A histidine in a surface loop sits at the center of this site, with a tryptophan nearby and a helix to one side. The target is a DUF5655 domain-containing protein from Flavobacterium, and the binder is a nanobody, numbered sequentially rather than by an antibody scheme. All structures and binding effects here are computed predictions; none is measured.

Target: MTRKEHWKNQLNNYTELIEKYKWKQEPMLELVKLFLTNGISELFFPSNSHAALGLSKFANYPLRTEHNMVFISYDQDEDIFKIYFYRGKKNDWLFKKETTVVEDKDINRIKYWLNLI

Starting nanobody: QVQLQESGGGLVQAGESLRLSCAASGGTISSYDMGWFRQAPGKEREFVASIGSIIGNTYAMDFVKGRFTISRDNSKNTLYLQMNSLKPEDTAVYYCAAQGGRRPPLREEDIDYWGQGTQVTVSS

Predicted starting complex, target first:
């Protein structure tokens, strides 16, 4: 499966959460659409951890979990994005950032993290 | 190969609580998206709640929201479902499930490992 096909599947996955399961995940769907237009989708592979979107330089499990990743979820009860910066070599995350809007500064930090060794 | 074993089911009265456990062996549960499904007599198996692999994000279906809480204890390699304010409609066999984080939500056709199930019966 190509990177482009993986990203198309993310549109379908979040649409299914919204339409079939009635989860209030429209902010995640809009974020995926943004990533399709702002270049993120051409740099990184998407994945899922439950309803969270995972980003990695690597397409496949388990290799991607041995390297830095970013996870983004939308907490529909708190109405907030949660961005987790995962340390693959440490098998844990370094920190979590919460924001109501994912801004360019967040995108730049995501790119920086994913490009670390 | 991961093996999942549920426990903690039983017969309770409406309004009471139960905690289900799912002990895993042959693999580390924090590497999988984990969840609970249930199947009532004469009905299809349905998704109840799930917890994500790495960051531990959780979701529950509206019919159990506020009553059921999913959690994980990685040191014990065990998944839990705390079931409060039980209703007769919660009577079902409850199944533990694991998948490799390929799709949200946990879809029955995408489950890699199933437990054998534990019976929960709620009398009125």

That histidine is the target's His50. Each round swaps binder residues in the running best, initially the starting nanobody.

## Round 1: Asp33 and Ile55

The first swaps are Asp33Asn/Ile55His. In CDR1, Asp33 rests against target Ser49 and His50, hydrogen-bonding to the latter's backbone; in CDR2, Ile55 lies on target Phe71 and Tyr84. The pair badly underperforms in silico. No reliable bound structure emerges, so neither swap can be singled out.

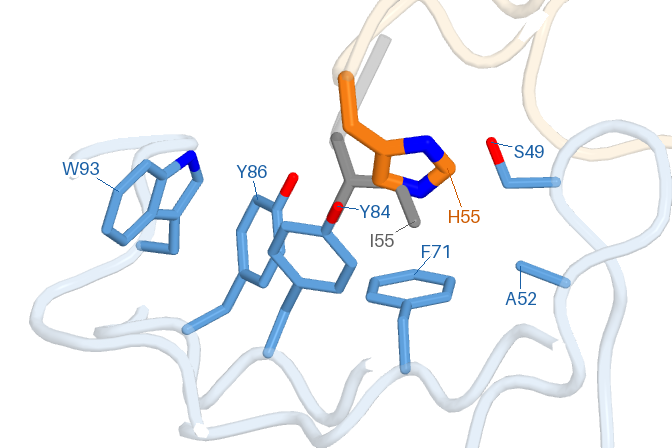
Ile55His near target Phe71 and Tyr84, with the old side chain gray, the new one orange and target residues blue. Each close-up shows one of several predicted models, with close polar atoms joined by dashes; the text counts only contacts that most of the models share.

## Round 2: Ser31 and Pro105

Ser31 grazes target Tyr61, while CDR3's Pro105 nestles against target Leu17, Tyr21 and Trp23. Ser31Leu/Pro105Asp is expected to leave affinity about unchanged and is not kept. Leu31's backbone bonds to Tyr61, while Asp105 retains only Leu17, so gains and losses may cancel.

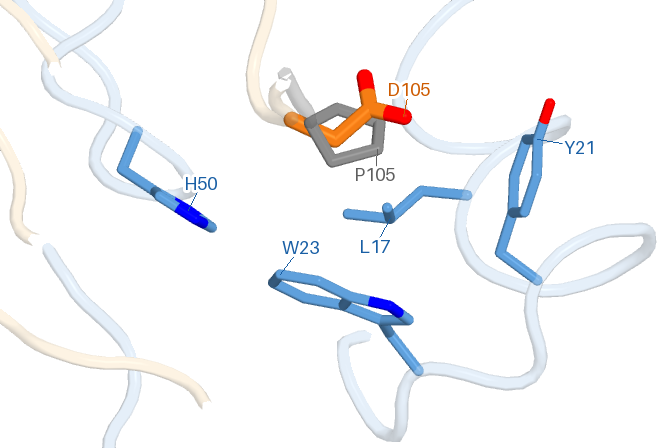
Pro105Asp with target Leu17, Tyr21 and Trp23.

## Round 3: Arg102

Arg102Glu reverses the charge of a CDR3 residue that only brushes target Asn48. It is expected to enhance affinity and becomes the running best. Glu102 forms a salt bridge with target Arg64, hydrogen-bonds to Ser47 and touches Ser49 and Tyr61. An acid probably suits the neighborhood of Arg64 better than another positive charge.

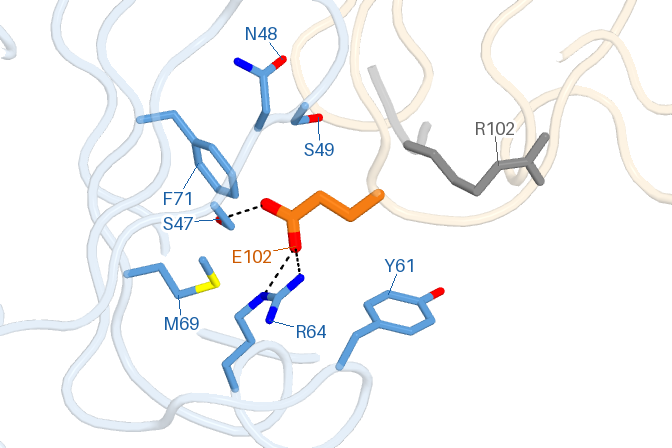
Arg102Glu near target Ser47, Tyr61 and Arg64, with the old binder laid onto the new pose.

## Round 4: Gly101

Gly101Lys adds a side chain where the binder hardly reaches target Tyr61. Predicted affinity holds roughly steady, and the glycine stays. Lys101 leans on Tyr61, but binder Arg103 loses its backbone bonds to the target, perhaps offsetting the gain.

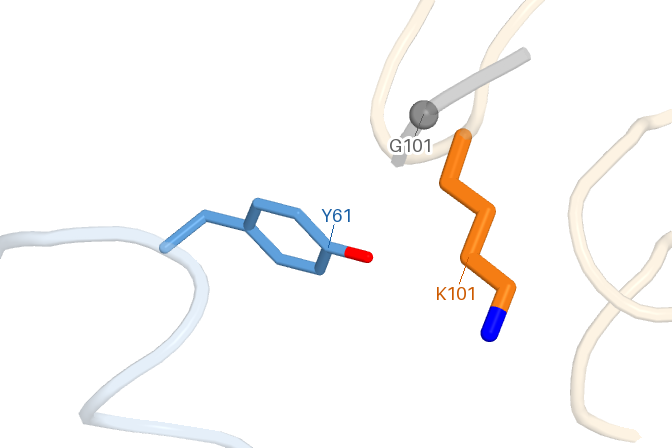
Gly101Lys beside target Tyr61.

## Round 5: Ile55 and Asn57

Ile55Trp/Asn57Leu replaces the isoleucine on target Phe71 and Tyr84 and an asparagine bonded to the backbone of target His50. A large reduction in affinity is expected. The complex cannot be modelled with confidence, leaving crowding by tryptophan and the lost hydrogen bond as guesses.

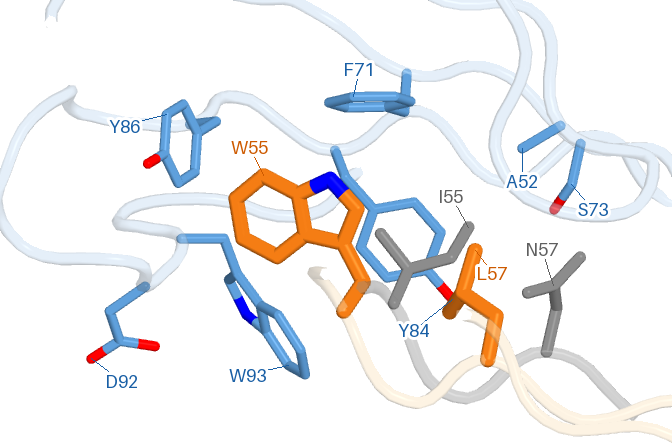
Ile55Trp/Asn57Leu near target Ala52, Phe71 and Tyr84.

## Round 6: Tyr59

CDR2's Tyr59 covers target Trp23, His50, Ala51 and Gln76. With Tyr59Asp, the design underperforms in silico by a wide margin. Asp59 still meets Trp23 and hydrogen-bonds to His50, but burying a charge against these rings probably costs more than the bond repays.

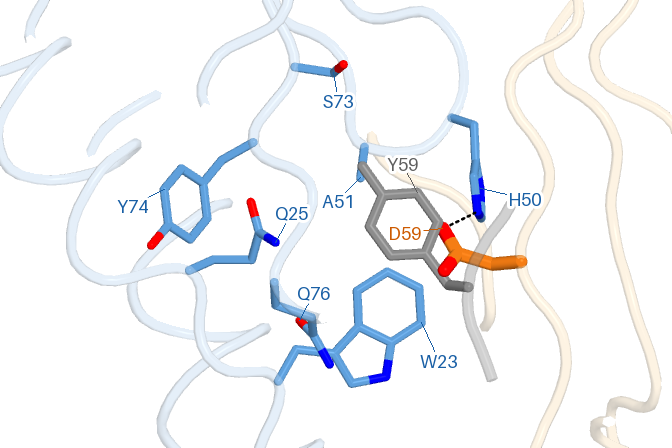
Tyr59Asp among target Trp23, His50, Ala51 and Gln76.

## Round 7: Ile54 and Tyr59

Ile54Leu/Tyr59Gln changes the same tyrosine, along with an isoleucine resting on target Phe71. The pair is expected to reduce affinity. Leu54 keeps Phe71, and Gln59 keeps Trp23 and His50. A polar amide may fit poorly there, though either swap could be responsible.

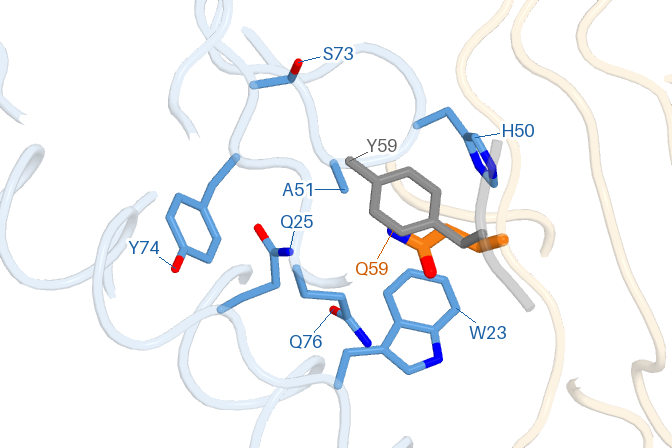
Tyr59Gln among target Trp23, His50, Ala51 and Gln76.

## Round 8: Ser50

The binder's Ser50, in CDR2, hydrogen-bonds to the target's His50. Ser50Lys is expected to reduce affinity sharply. Lysine touches the histidine without that bond, and binder Arg103 loses its backbone pairing, suggesting too little room for a long side chain.

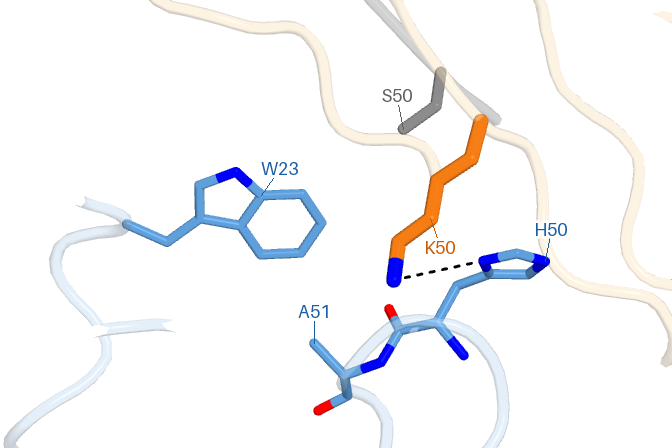
Ser50Lys with target Trp23, His50 and Ala51.

## Round 9: Arg103

Arg103Thr alters a CDR3 residue whose backbone pairs with those of target Asn48 and His50. The variant underperforms in silico. Thr103 only skims both partners; its branched side chain may shift the loop out of bonding position.

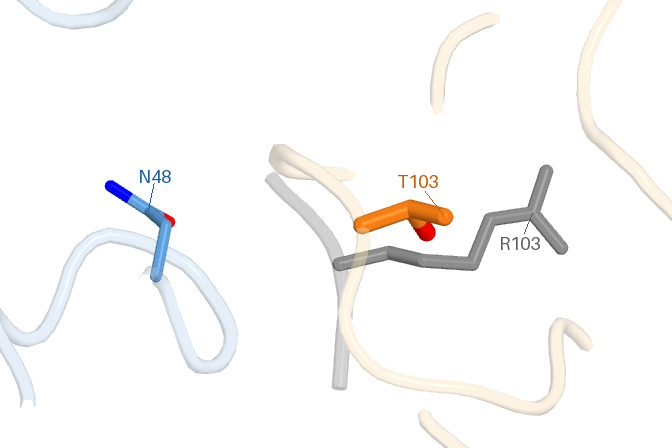
Arg103Thr beside target Asn48.

## Round 10: Glu102 and Arg103

Glu102Trp/Arg103Leu replaces both the acid paired with target Arg64 and its backbone-bonded neighbor. Affinity is expected to fall steeply. Trp102 rests on target Asn48, and Leu103 finds no lasting contact. Losing the salt bridge and backbone pairing together is a plausible cause.

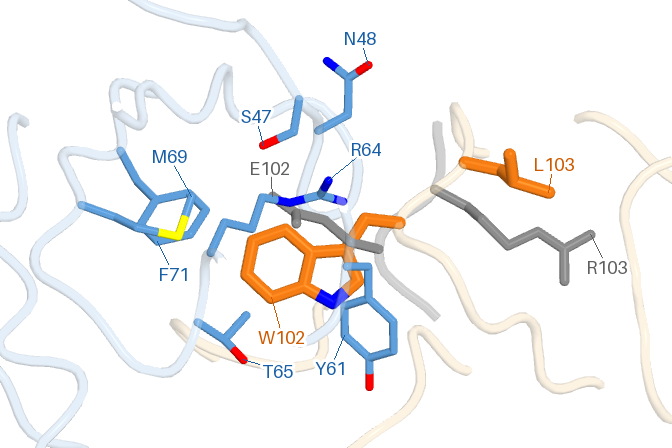
Glu102Trp/Arg103Leu near target Ser47, Asn48, Tyr61 and Arg64.

## Round 11: Asn57 and Arg107

Asn57 bonds to the backbone of target His50, while CDR3's Arg107 forms a salt bridge with target Glu16 and lies against Tyr21. In silico, Asn57Ser/Arg107Thr underperforms heavily. Both shorter side chains seem to fall short of their partners. Binder Arg103 takes over Glu16 but gives up its backbone pairing.

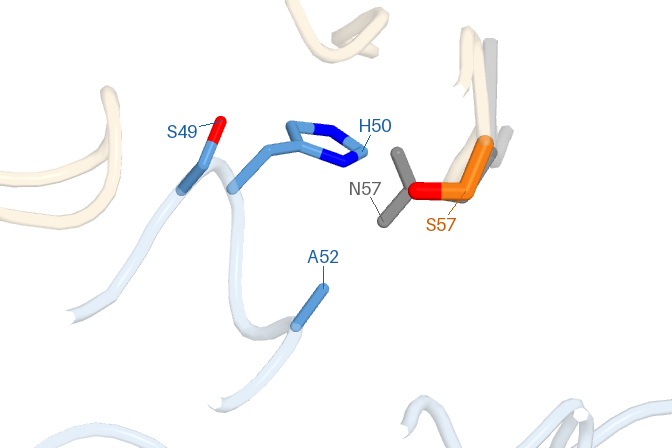
Asn57Ser near target Ser49, His50 and Ala52.

## Round 12: Arg103 and Pro105

Arg103Leu/Pro105Glu changes the residue paired with the target's Asn48 and His50 backbone, and the proline now touching target Leu17, Trp23, His50 and Ala51. The expected loss of affinity is large. Leu103 keeps only the His50 bond, and Glu105, lying on Leu17 and Tyr21, approaches target Glu16. Charge repulsion and weaker pairing may both contribute.

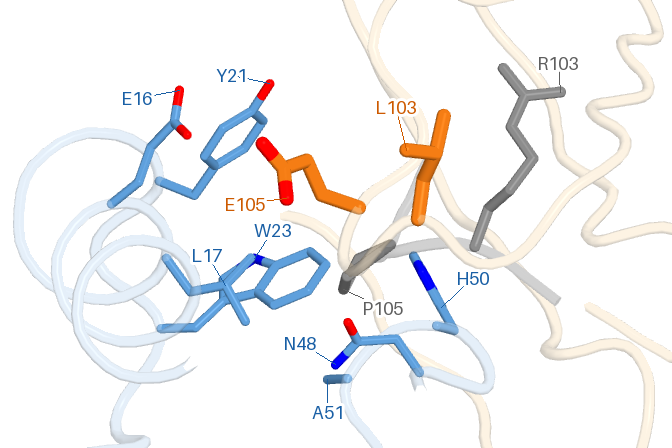
Arg103Leu/Pro105Glu near target Glu16, Leu17, Asn48 and His50.

## Round 13: Ser50

Ser50Tyr puts a ring in place of the serine bonded to target His50. It strongly underperforms in silico. Like lysine, tyrosine presses on the histidine without the hydrogen bond, and binder Asn57 loses its own bond there. This position seems to need a small polar residue.

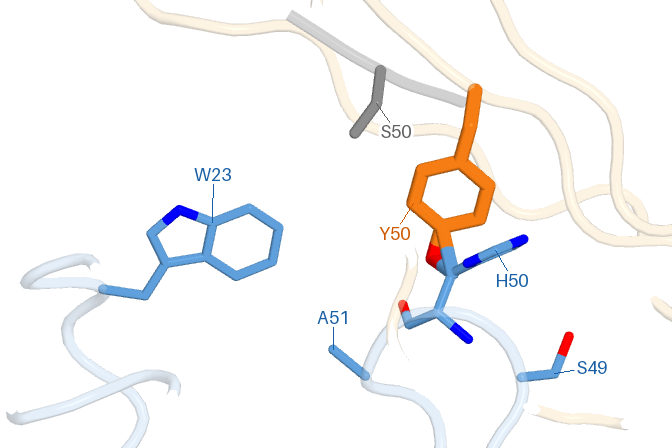
Ser50Tyr with target Trp23, His50 and Ala51.

## Round 14: Tyr59

Tyr59Leu returns to the tyrosine over target Trp23, His50, Ala51 and Gln76. It is expected to enhance affinity greatly and becomes the running best. Leu59 touches Trp23 and His50, as aspartate and glutamine do, but is nonpolar. Its compactness may also let CDR2 settle closer, since the backbones of binder Gly52 and Asn57 now bond to His50.

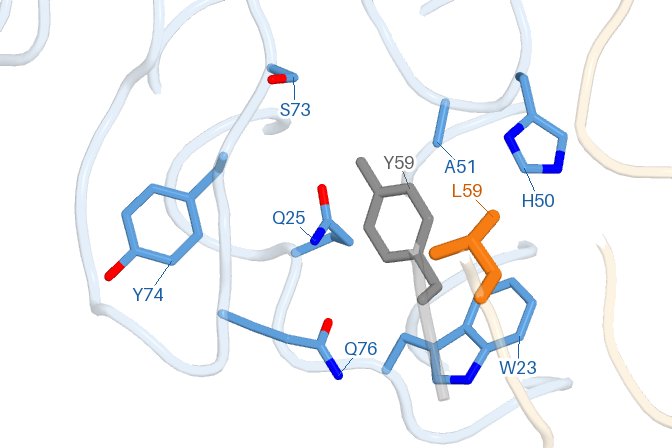
Tyr59Leu among target Trp23, His50, Ala51 and Gln76.

## Round 15: Pro105

Pro105Phe enlarges the residue tucked against target Leu17, Trp23, His50 and Ala51. The design underperforms the running best markedly in silico. Phe105 lies instead along target Glu16, Leu17 and Tyr21, and the new CDR2 backbone bonds to His50 vanish, suggesting that the ring displaces the binder.

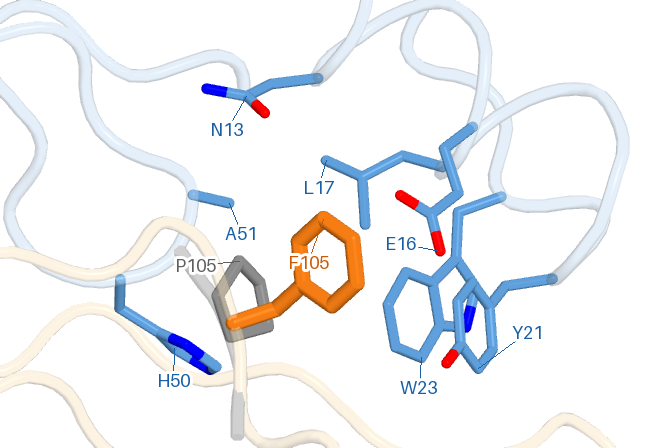
Pro105Phe near target Glu16, Leu17, Tyr21 and Trp23.

## Round 16: Pro105

Pro105Leu tries an aliphatic side chain in the same niche. Affinity is expected to drop substantially. Leu105 touches only target Leu17 and Tyr21, and the same CDR2 bonds disappear. Hydrophobicity alone apparently cannot replace the proline's fit in this design.

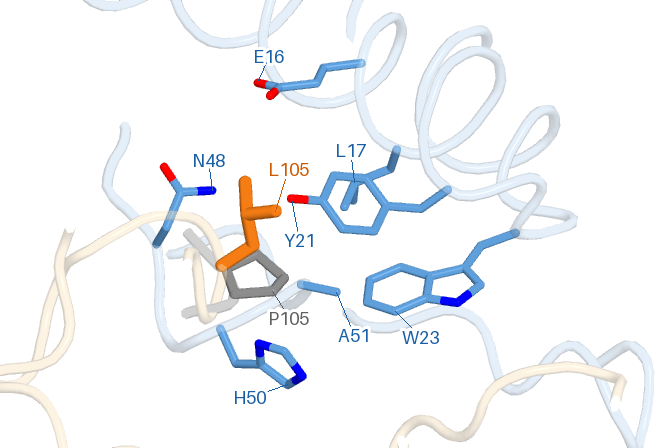
Pro105Leu near target Leu17, Tyr21, Trp23 and His50.

## Round 17: Pro104 and Pro105

Pro104Met/Pro105Ile removes both that proline and its neighbor, which rests on target Asn48. The pair outperforms in silico and becomes the running best. Met104 reaches target Asn13, Tyr14, Leu17, Asn48 and Ala51, and its backbone bonds to His50 and Ala51; unlike proline, it has an amide hydrogen to donate. Ile105 touches Leu17 and Tyr21, as leucine does, hinting that methionine supplies the gain, though neither swap is tested alone.

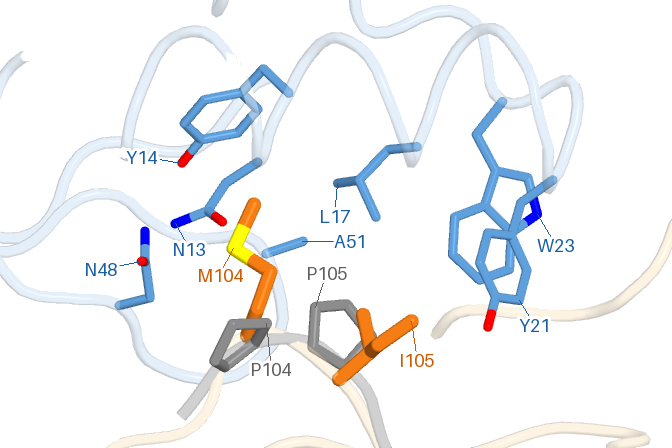
Pro104Met/Pro105Ile near target Asn13, Tyr14, Leu17, Tyr21 and Ala51.

## Round 18: Met104

Met104Ala trims the side chain that spans from the target's Asn13, Tyr14 and Leu17 to Asn48 and Ala51. It is expected to reduce affinity severely, so methionine stays. Ala104 loses Tyr14, Leu17 and the backbone bond to His50. An available amide seems insufficient without a side chain to fill the space beside the helix.

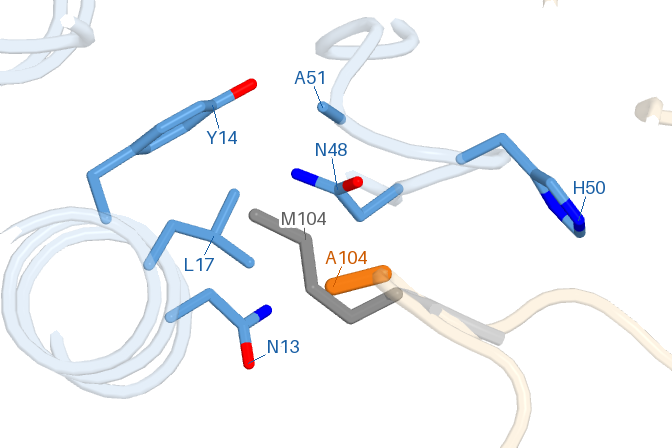
Met104Ala near target Asn13, Tyr14, Leu17 and Asn48.

## What the target wants

The overall best carries Tyr59Leu/Arg102Glu/Pro104Met/Pro105Ile. It far outperforms the starting nanobody in silico, with a confidently predicted interface.

Final nanobody: QVQLQESGGGLVQAGESLRLSCAASGGTISSYDMGWFRQAPGKEREFVASIGSIIGNTLAMDFVKGRFTISRDNSKNTLYLQMNSLKPEDTAVYYCAAQGGERMILREEDIDYWGQGTQVTVSS

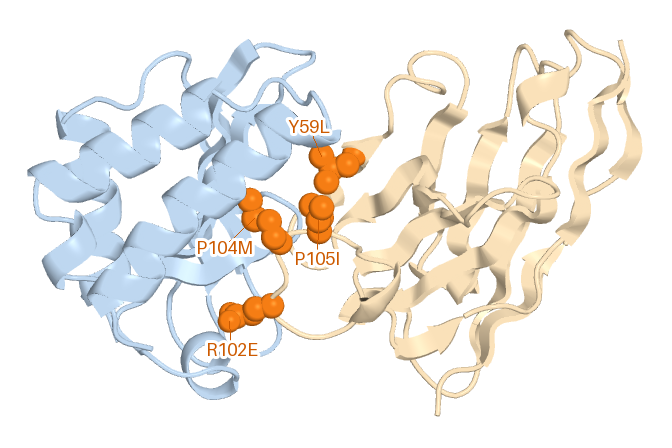
The whole final complex, target pale blue and binder pale orange, with side chains that differ from the start as orange spheres.

The predictions favor a binder that surrounds target His50 with hydrogen bonds, from a small serine at binder position 50, from Asn57, and from the backbones of Gly52, Arg103 and Met104. Around that polar core they favor a compact nonpolar residue at 59 against target Trp23, a long nonpolar one at 104 reaching target Tyr14 and Leu17, and an acid at 102 facing target Arg64. Binder Ile55 on target Tyr84 and Arg107 opposite target Glu16 also look worth keeping, though both are changed only in pairs.

The predictions disfavor bulk at binder position 50, an acid at 59, threonine at 103 and alanine at 104. Position 105 appears to depend on context: phenylalanine or leucine alone is predicted to cost much affinity, whereas isoleucine is accommodated alongside Met104.